Engineer: How does a nanobody grip a surface where greasy helical side chains lie among charged residues and an exposed stretch of backbone? That is the problem posed by this CBS domain protein from Planctomycetia.

The target sequence is MGTASTTPSALRVSSVMQHPVVKLHETDSIQDAVDQLNENHVSALPVVNDDDQLVGILTVTDLLRLVQDAEQSLEDRMTVYENCFWLTELIRDTLGNNEVTTAMSSKPVTAKPDDPLQRVANLMLDHQVHHIPITTEGKQLVGMVSSVDFVRLAATPA

The starting nanobody is DVQLVESGGGSVQAGGSLRLSCAASGRTSSINAYAWFRQAPGKEREFVVAILLKRGSTSYADSVKGRFTISVDNAKDTVYLQMNSLKPEDTAVYYCAAAVLDSRTRKLRFYWGLGTQVTVSS

The predicted pose of the binder on its target:
């Protein structure tokens, strides 16, 4: 005797995704990007062109990769310095005039609003990313899903 | 190159205060930020606080907010850590660090002091 229930994997991306999405424009600077990340308390922002078409994603990790570690890999430095937000401020102060396109990932993993939410979870795991921009035909940005959205769903009674 | 020498460590009862100093020498004009880190026995080195020199902005670890204060005397190339309301869990070797980010080469380098012991007894 089973009971029927809706599992999180039956949900569509559009029912969970963040929209409207906070975004960067491809002509924005690194200074603009750091300011937006801090103001919105997020670790990633999608980057669009004038037609709201997705051209990339910019993460805190991408910003840190702009700099070359003279002694150790960036990953090793980040492991030791868990509170690395002061490093992004340093990057803003020193490299802030560079365009976001110099740092962003130009081929982000994406999903569609009609996708099952489980597909987004699998993409995050398979590609080791925490943010998936949601697009429609022609790369039109319509939302974003993050790891936090899954935490929120898990915290919500079934 | 940059050299950092910490001082001011010692033993204090819980609830007490200590003030650490870190004197920088060498190419100090190239320093973009100072930071304090600490390492307790058997633990990884952890971030305590940083100050960015261009704008004077500071960032504190949650465990020390409201109790610790970083300050800088640029004329003496010296950074300070005022530690108030000390707790036994603050016991650690405290390390001063300086960050140099060359805007042209994008090379980031950290310089570290040898550390100073802080012991807080209950």
């Amino acid at each position: 005797m089973g009971t029927a229930s809706t599992t999180p994997s039956a949900l569509r991306v559009s029912s969970v995704m963040q929209h409207p999405v906070v975004k960067l424009h491809e002509t924005d600077s690194i200074q603009d990007a750091v300011d937006q990340l801090n103001e919105n308390h997020v670790s990633a922002l999608p980057v669009v062109n004038d037609d709201d078409q997705l051209v990339g994603i910019l993460t805190v990790t991408d910003l840190l990769r702009l700099v070359q570690d003279a002694e150790q890999s960036l990953e090793d430095r980040m492991t030791v310095y868990e509170n690395c937000f002061w490093l992004t401020e340093l990057i803003r102060d020193t490299l802030g005039n560079n365009e976001v396109t110099t740092a962003m990932s130009s081929k982000p993993v994406t999903a569609k609003p009609d996708d099952p939410l489980q597909r987004v979870a699998n993409l995050m795991l398979d590609h080791q990313v925490h943010h998936i921009p949601i697009t429609t035909e022609g790369k039109q940005l319509v939302g974003m899903v993050s790891s936090v959205d899954f935490v929120r769903l898990a915290a919500t009674p079934a | 190159d940059v050299q950092l020498v910490e001082s001011g460590g010692g033993s204090v009862q819980a609830g007490g205060s200590l003030r650490l100093s870190c004197a920088a020498s060498g190419r100090t004009s190239s320093i973009n930020a100072y930071a304090w880190f600490r390492q307790a026995p058997g633990k990884e080195r952890e971030f305590v606080v940083a100050i960015l020199l261009k704008r004077g902005s500071t960032s504190y670890a949650d465990s020390v907010k409201g109790r610790f204060t970083i300050s800088v005397d640029n004329a003496k190339d010296t950074v300070y850590l005022q530690m108030n309301s000390l707790k036994p869990e603050d016991t650690a070797v405290y390390y001063c660090a300086a960050a140099v980010l060359d805007s042209r080469t994008r090379k980031l380098r950290f310089y570290w002091g040898l550390g100073t012991q802080v012991t807080v007894s209950s």

Analyst: Every structure and binding effect here is computed, and none is measured. Numbering runs sequentially along each chain, without an antibody scheme. Initially, the binder's CDR2 lies against the target helix bearing Trp86, Leu90 and Asp93, while CDR3 reaches the strand around Gln68.

Engineer: The first step is L108T, in CDR3. Is it worth pursuing for binding?

Analyst: No, it is predicted to bind far worse. The binder's Leu108 packs against the target's Val67 and makes a backbone hydrogen bond with Gln68. With threonine, no reliable pose emerges. Its backbone could still make that bond, so the shorter, more polar side chain is the likely problem.

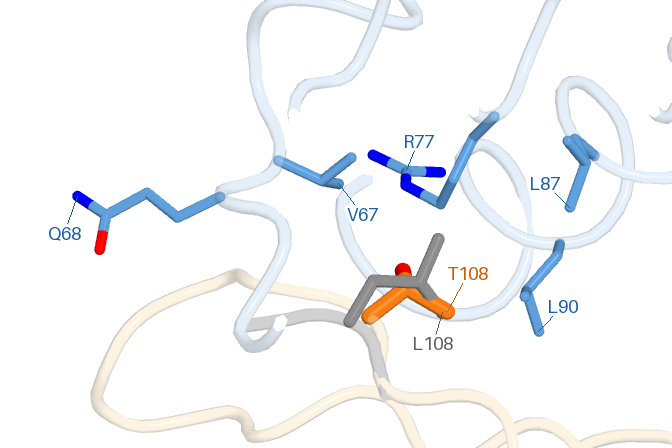
L108T overlaid on the earlier pose near Val67 and Gln68, with the old side chain gray, the new one orange and target residues blue. Dashes in these pictures mark polar contacts in a single prediction; the discussion ignores those that don't recur across predictions.

Engineer: With F110E, also in CDR3, is binding tightened or loosened?

Analyst: Greatly loosened, by the look of the prediction. The binder's Phe110 rests against the target's Trp86, whereas the glutamate variant has no dependable placement. Trading an aromatic ring for a charge that is costly to bury probably explains it.

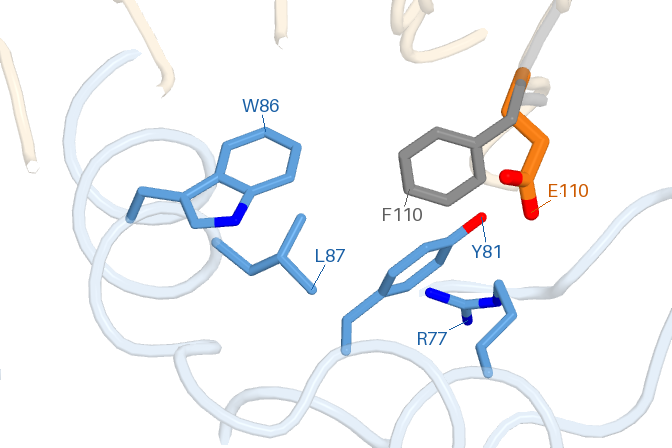
F110E overlaid on the earlier pose near target Tyr81, Trp86 and Leu87.

Engineer: Would L52F/K54L/L108E, spanning CDR2 and CDR3, likely compromise the hold?

Analyst: Yes, severely in the model. Binder Leu52 lies against target Glu89 and Leu90, Lys54 hydrogen-bonds to the backbone of target Asp93, and Leu108 meets Val67. The variant finds no convincing pose. A charge at 108 is suspect after the threonine result, but the edits can't be separated.

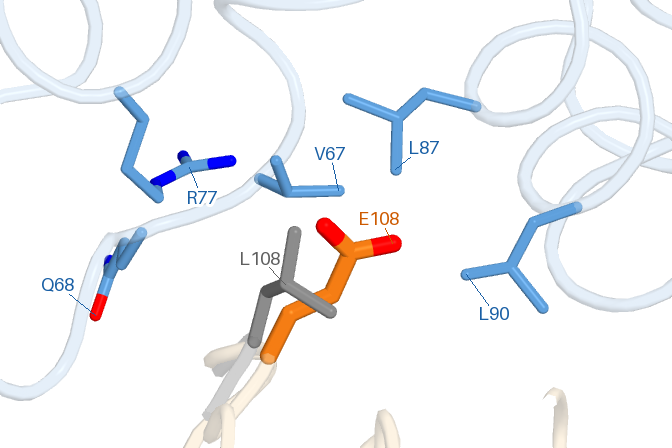
L108E overlaid on the earlier pose near target Val67 and Gln68.

Engineer: Label R106W/F110Y, both in CDR3, as gain, loss or neutral.

Analyst: A predicted loss. Binder Arg106 contacts target Leu66 and Leu95 and pairs its backbone with Gln68, while Phe110 meets Trp86. The variant's placement is uncertain. Either tryptophan's bulk or tyrosine's hydroxyl could be hard to accommodate.

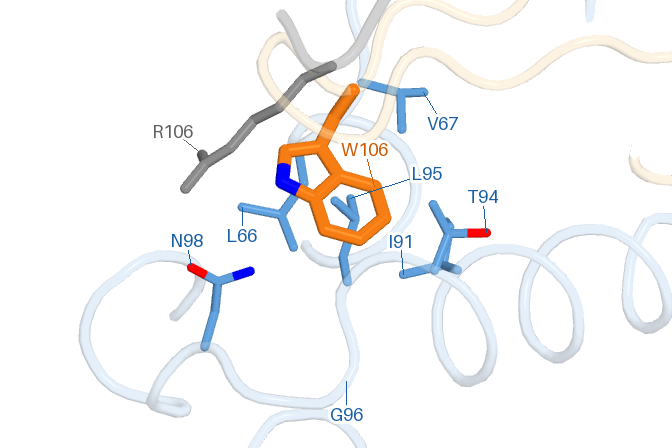
R106W overlaid on the earlier pose near target Leu66, Leu95 and Asn98.

Engineer: Is R55F/L101F, in CDR2 and CDR3, worth pursuing?

Analyst: No, its computed binding is worse, with no trustworthy pose. Binder Arg55 forms a salt bridge with target Asp93, though it also sits near the like-charged Arg92. Leu101 nestles among target Val67, Leu90, Thr94 and Leu95, where a rigid ring may not fit.

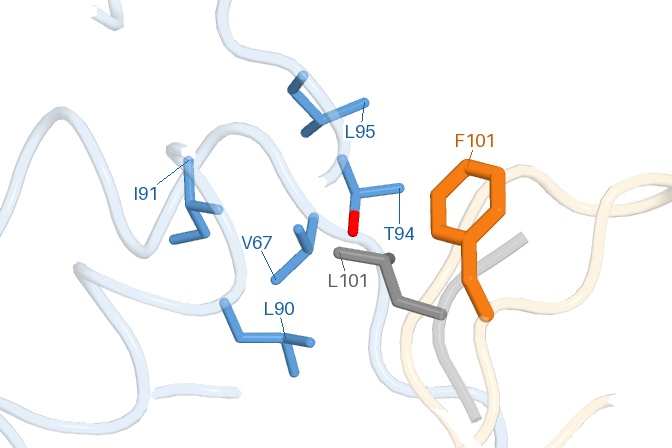
L101F overlaid on the earlier pose near target Val67, Leu90, Thr94 and Leu95.

Engineer: Does R55Q/L101I/R109G, across the same loops, tighten or loosen binding?

Analyst: It tightens it in the prediction, and this becomes the current lead. Binder Gln55 gives up both the salt bridge and the proximity to Arg92. Ile101 keeps to target Leu95, and Gly109 brushes Gln68, where arginine had no lasting contact.

The pose shifts too. In the binder's CDR1, Asn32 moves from Leu90 to Thr94, Ala33 meets Leu90 and Ala35 meets Trp86, while CDR2's Lys54 leaves Asp93. The reseating may be what helps, but no single edit can take credit.

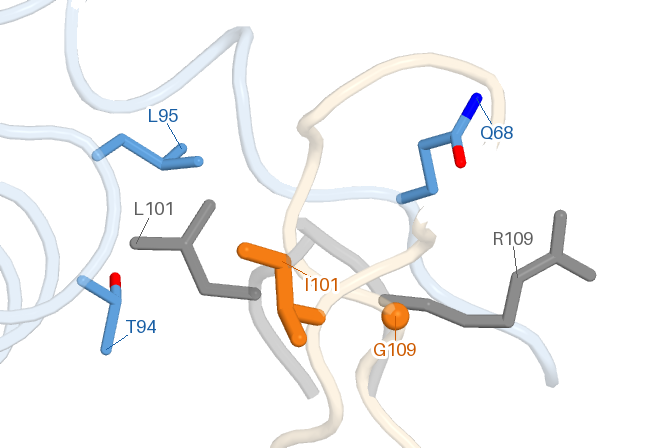
L101I/R109G near target Gln68, Thr94 and Leu95, with the old binder overlaid on the new pose.

Engineer: Would A35L/T105Q/K107M, in CDR1 and CDR3, compromise the current lead's hold?

Analyst: Yes, it is expected to weaken. Binder Leu35 still meets target Trp86, and Gln105 newly skims Gln68. But Lys107 packed against Leu66 and Gln68, and methionine only grazes the strand. In a shifted pose, binder Lys54 regains Asp93, but Phe37 loses Trp86, Ile101 loses Leu95, and Leu108 loses its backbone bond to Leu66. Those losses plausibly outweigh the gains.

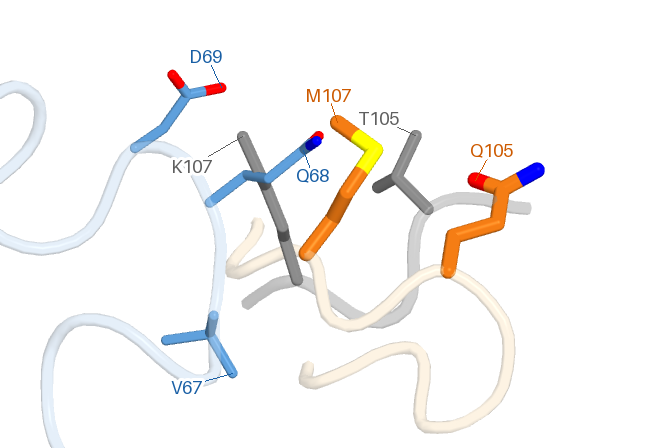
K107M/T105Q near target Val67, Gln68 and Asp69, with the old binder overlaid on the new pose.

Engineer: Is A50F, in CDR2, a gain, a loss or neutral?

Analyst: A large predicted loss. Binder Ala50 sits against target Trp86, and phenylalanine leaves the pose unresolved. The target's ring probably needs the room that a small side chain leaves it.

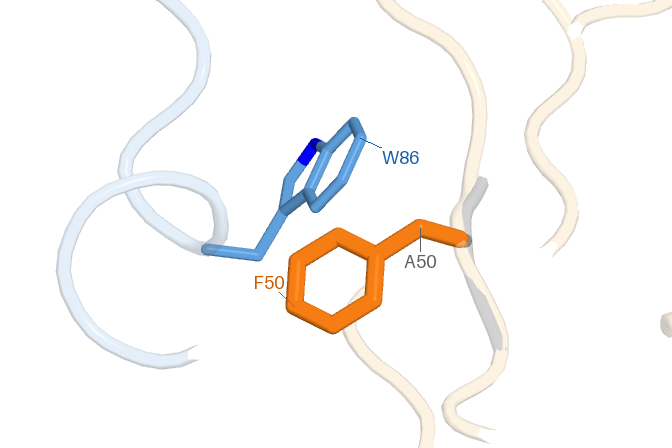
A50F overlaid on the earlier pose beside target Trp86.

Engineer: Is S59G, also in CDR2, worth pursuing?

Analyst: No, modelled binding is far worse. Binder Ser59 also touches target Trp86, and the glycine variant has no credible pose. Removing the side chain may take support from that ring, or make the binder's backbone too flexible.

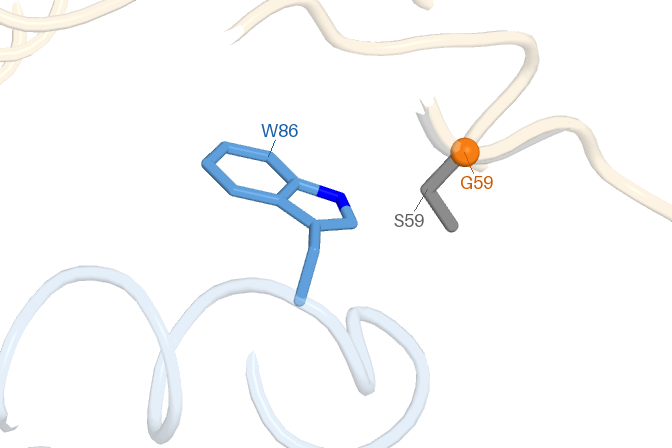
S59G overlaid on the earlier pose beside target Trp86.

Engineer: With R106K, is binding tightened or loosened?

Analyst: Loosened, going by the prediction. In the current lead, binder Arg106 only skims target Leu95 and Asn98. Lysine keeps the charge but skims Leu95 alone. Losing Asn98 may matter, though such faint contacts explain little.

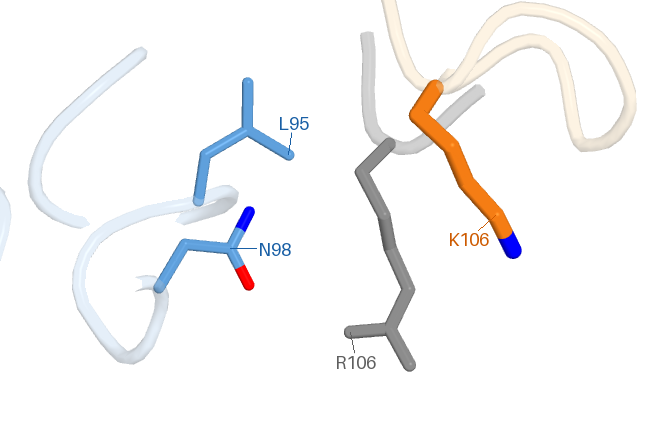
R106K near target Leu95 and Asn98.

Engineer: Would Y111V, in CDR3, compromise the hold?

Analyst: Unlikely; the predicted hold stays about the same. Binder Tyr111 rests on target Ala70, a contact valine doesn't maintain. Binder Ala35 and Phe37 lose Trp86, and Phe110 loses a backbone bond to Gln68. In exchange, Lys54 meets Asp93, Leu108 meets Thr94 and Phe110 meets Leu87. The changes seem to cancel, and the current lead keeps tyrosine.

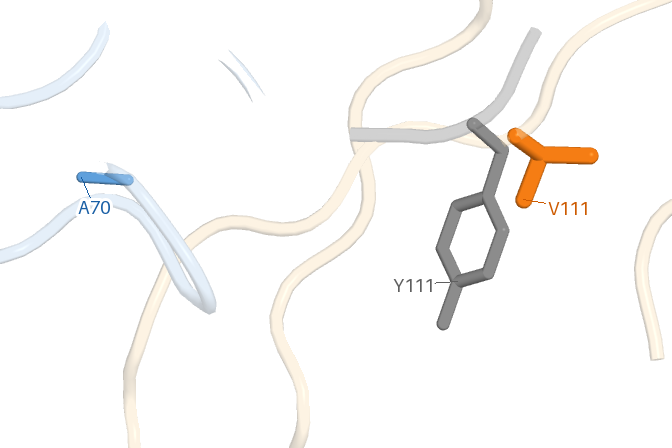
Y111V beside target Ala70.

Engineer: How would you label T105I, in CDR3?

Analyst: A computed gain, so it joins the current lead. Binder Thr105 had no lasting target contact, and isoleucine just brushes Gln68. Meanwhile, binder Lys107 loses its packing on Gln68, and Leu108 on Val67. The contacts don't account for the improvement.

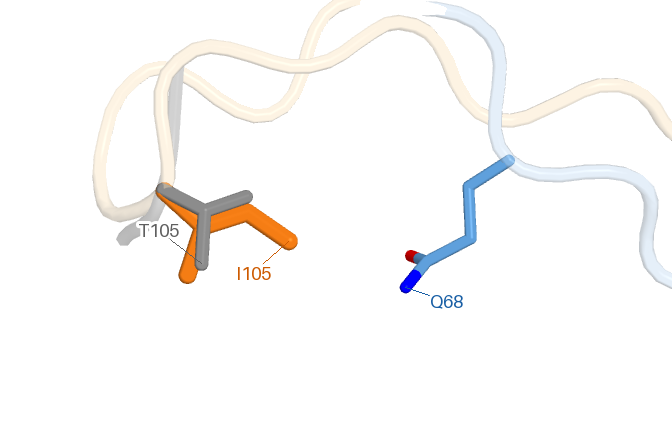
T105I beside target Gln68.

Engineer: Is L52R/I101L/G109W worth pursuing?

Analyst: No, it is expected to bind far worse, and its pose is undetermined. In the current lead, binder Leu52 covers target Trp86, Glu89 and Leu90, Ile101 meets Thr94 and Leu95, and Gly109 grazes Gln68. Arginine at 52 puts a charge on a largely greasy patch, a possible cause that this step doesn't isolate.

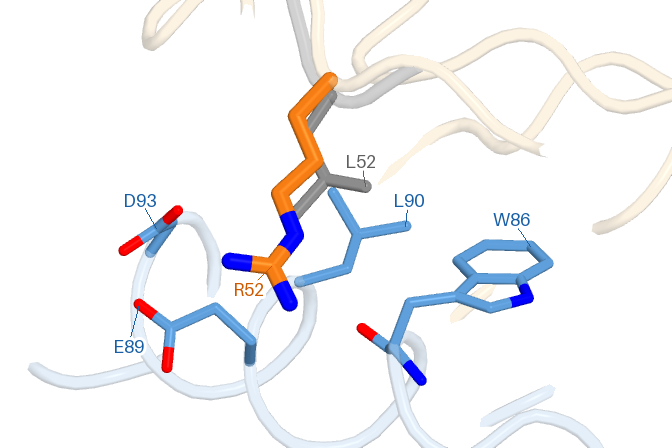
L52R overlaid on the earlier pose near target Trp86, Glu89 and Leu90.

Engineer: Does L52R/Q55R tighten or loosen binding?

Analyst: It loosens it sharply in the model, again without a reliable pose. The edits replace binder Leu52's packing and Gln55's faint touch on target Asp93. Although Glu89 and Asp93 might seem to invite arginines, the target's Arg92 could repel them. Both variants with Arg52 fare badly, which suggests that leucine's nonpolar contact matters.

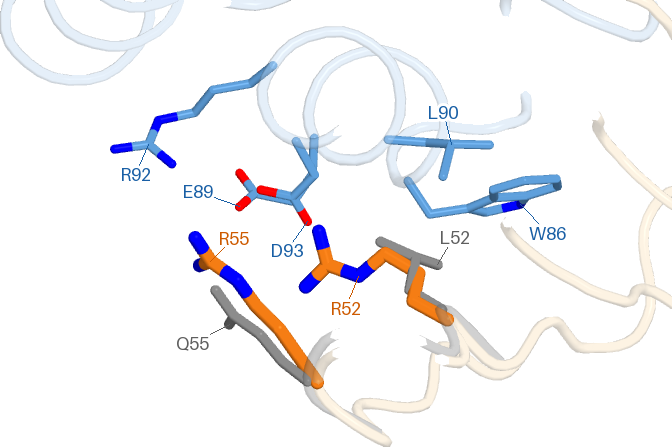
L52R/Q55R overlaid on the earlier pose near target Trp86, Glu89, Leu90, Arg92 and Asp93.

Engineer: Would R106Q/G109W compromise the hold?

Analyst: Unlikely; it is predicted to tighten, and both edits enter the current lead. Binder Arg106 by now packs against target Asn98. Glutamine keeps that contact, adds a hydrogen bond to it and packs on Leu95. Trp109 spreads across target Gln68, Asp69 and Ala70, where glycine hardly touched.

Elsewhere, binder Lys54 gains Asp93, Lys107 regains Gln68 and Phe110 gains Leu87, while Phe37 leaves Trp86. Amide pairing and a broad ring could both contribute. Trp109 is evidently tolerated here, so its earlier poor showing probably reflects the accompanying edits.

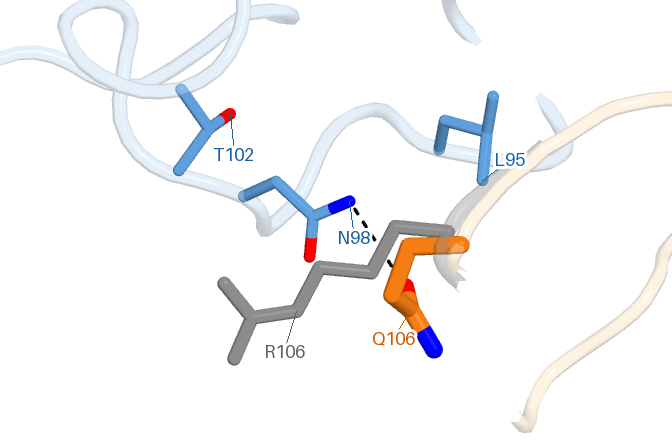
R106Q near target Leu95, Asn98 and Thr102.

Engineer: Is A50Y/K54R/I101K a gain, a loss or neutral?

Analyst: A large loss in predicted binding. Binder Tyr50 extends from target Trp86 to Leu90, and Lys101 keeps Leu95 while hydrogen-bonding to Thr94's backbone. But Arg54 drops the contact with Asp93, and the binder's Asn32, Ala33 and Ala35 lose their helix contacts, despite some new packing elsewhere. A bulky residue at 50 may prop CDR1 away, and lysine may be costly beside Leu95.

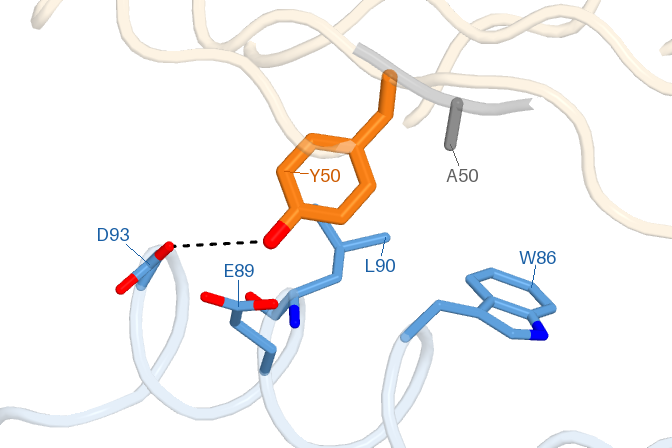
A50Y near target Trp86, Glu89, Leu90 and Asp93.

Engineer: Is A50Y/K54R/F110P worth pursuing?

Analyst: No, computed binding is far worse, with no settled pose. Besides Ala50 on target Trp86 and Lys54 on Asp93, this replaces binder Phe110, which packs against target Val67, Tyr81, Trp86 and Leu87 and makes backbone bonds with Gln68 and Ala70. Proline lacks both the aromatic ring and a backbone NH, though the other edits may share the blame.

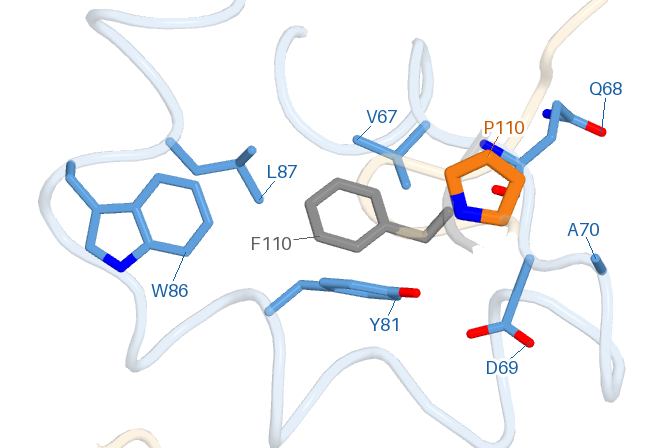
F110P overlaid on the earlier pose near target Val67, Gln68, Ala70, Tyr81, Trp86 and Leu87.

Engineer: Which design comes out best overall?

Analyst: The one carrying R55Q/L101I/T105I/R106Q/R109W. It is predicted to bind far better than the start, with a confidently modelled interface.

Its sequence is DVQLVESGGGSVQAGGSLRLSCAASGRTSSINAYAWFRQAPGKEREFVVAILLKQGSTSYADSVKGRFTISVDNAKDTVYLQMNSLKPEDTAVYYCAAAVIDSRIQKLWFYWGLGTQVTVSS

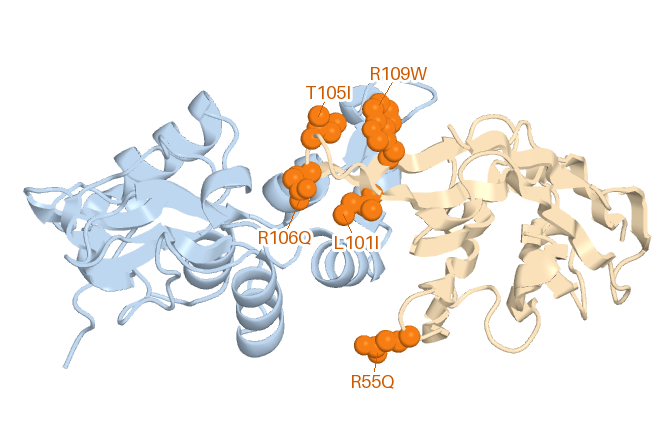
The final complex, with the target pale blue, the binder pale orange and side chains that differ from the start as orange spheres.

Engineer: So what does this target want from a binder?

Analyst: The predictions favor a close fit around the target's Trp86 and Leu90, using small binder residues at 33, 35 and 50, serine at 59, leucine at 52 and the framework's Phe47. They also favor a CDR3 that pairs its backbone with the target around Gln68, while Leu108 and Phe110 bury nonpolar side chains.

Around that core, the favored design has Ile101 against target Leu95, Gln106 bonded to Asn98, and Trp109 over Gln68 to Ala70. Isoleucine at 105 helps for unclear reasons, and Tyr111 seems replaceable. The clearest things to avoid are an aromatic ring at 50, glycine at 59, and polar or charged replacements at 108 and 110. Arginine at 52 also looks unfavorable, though it appears only alongside other edits.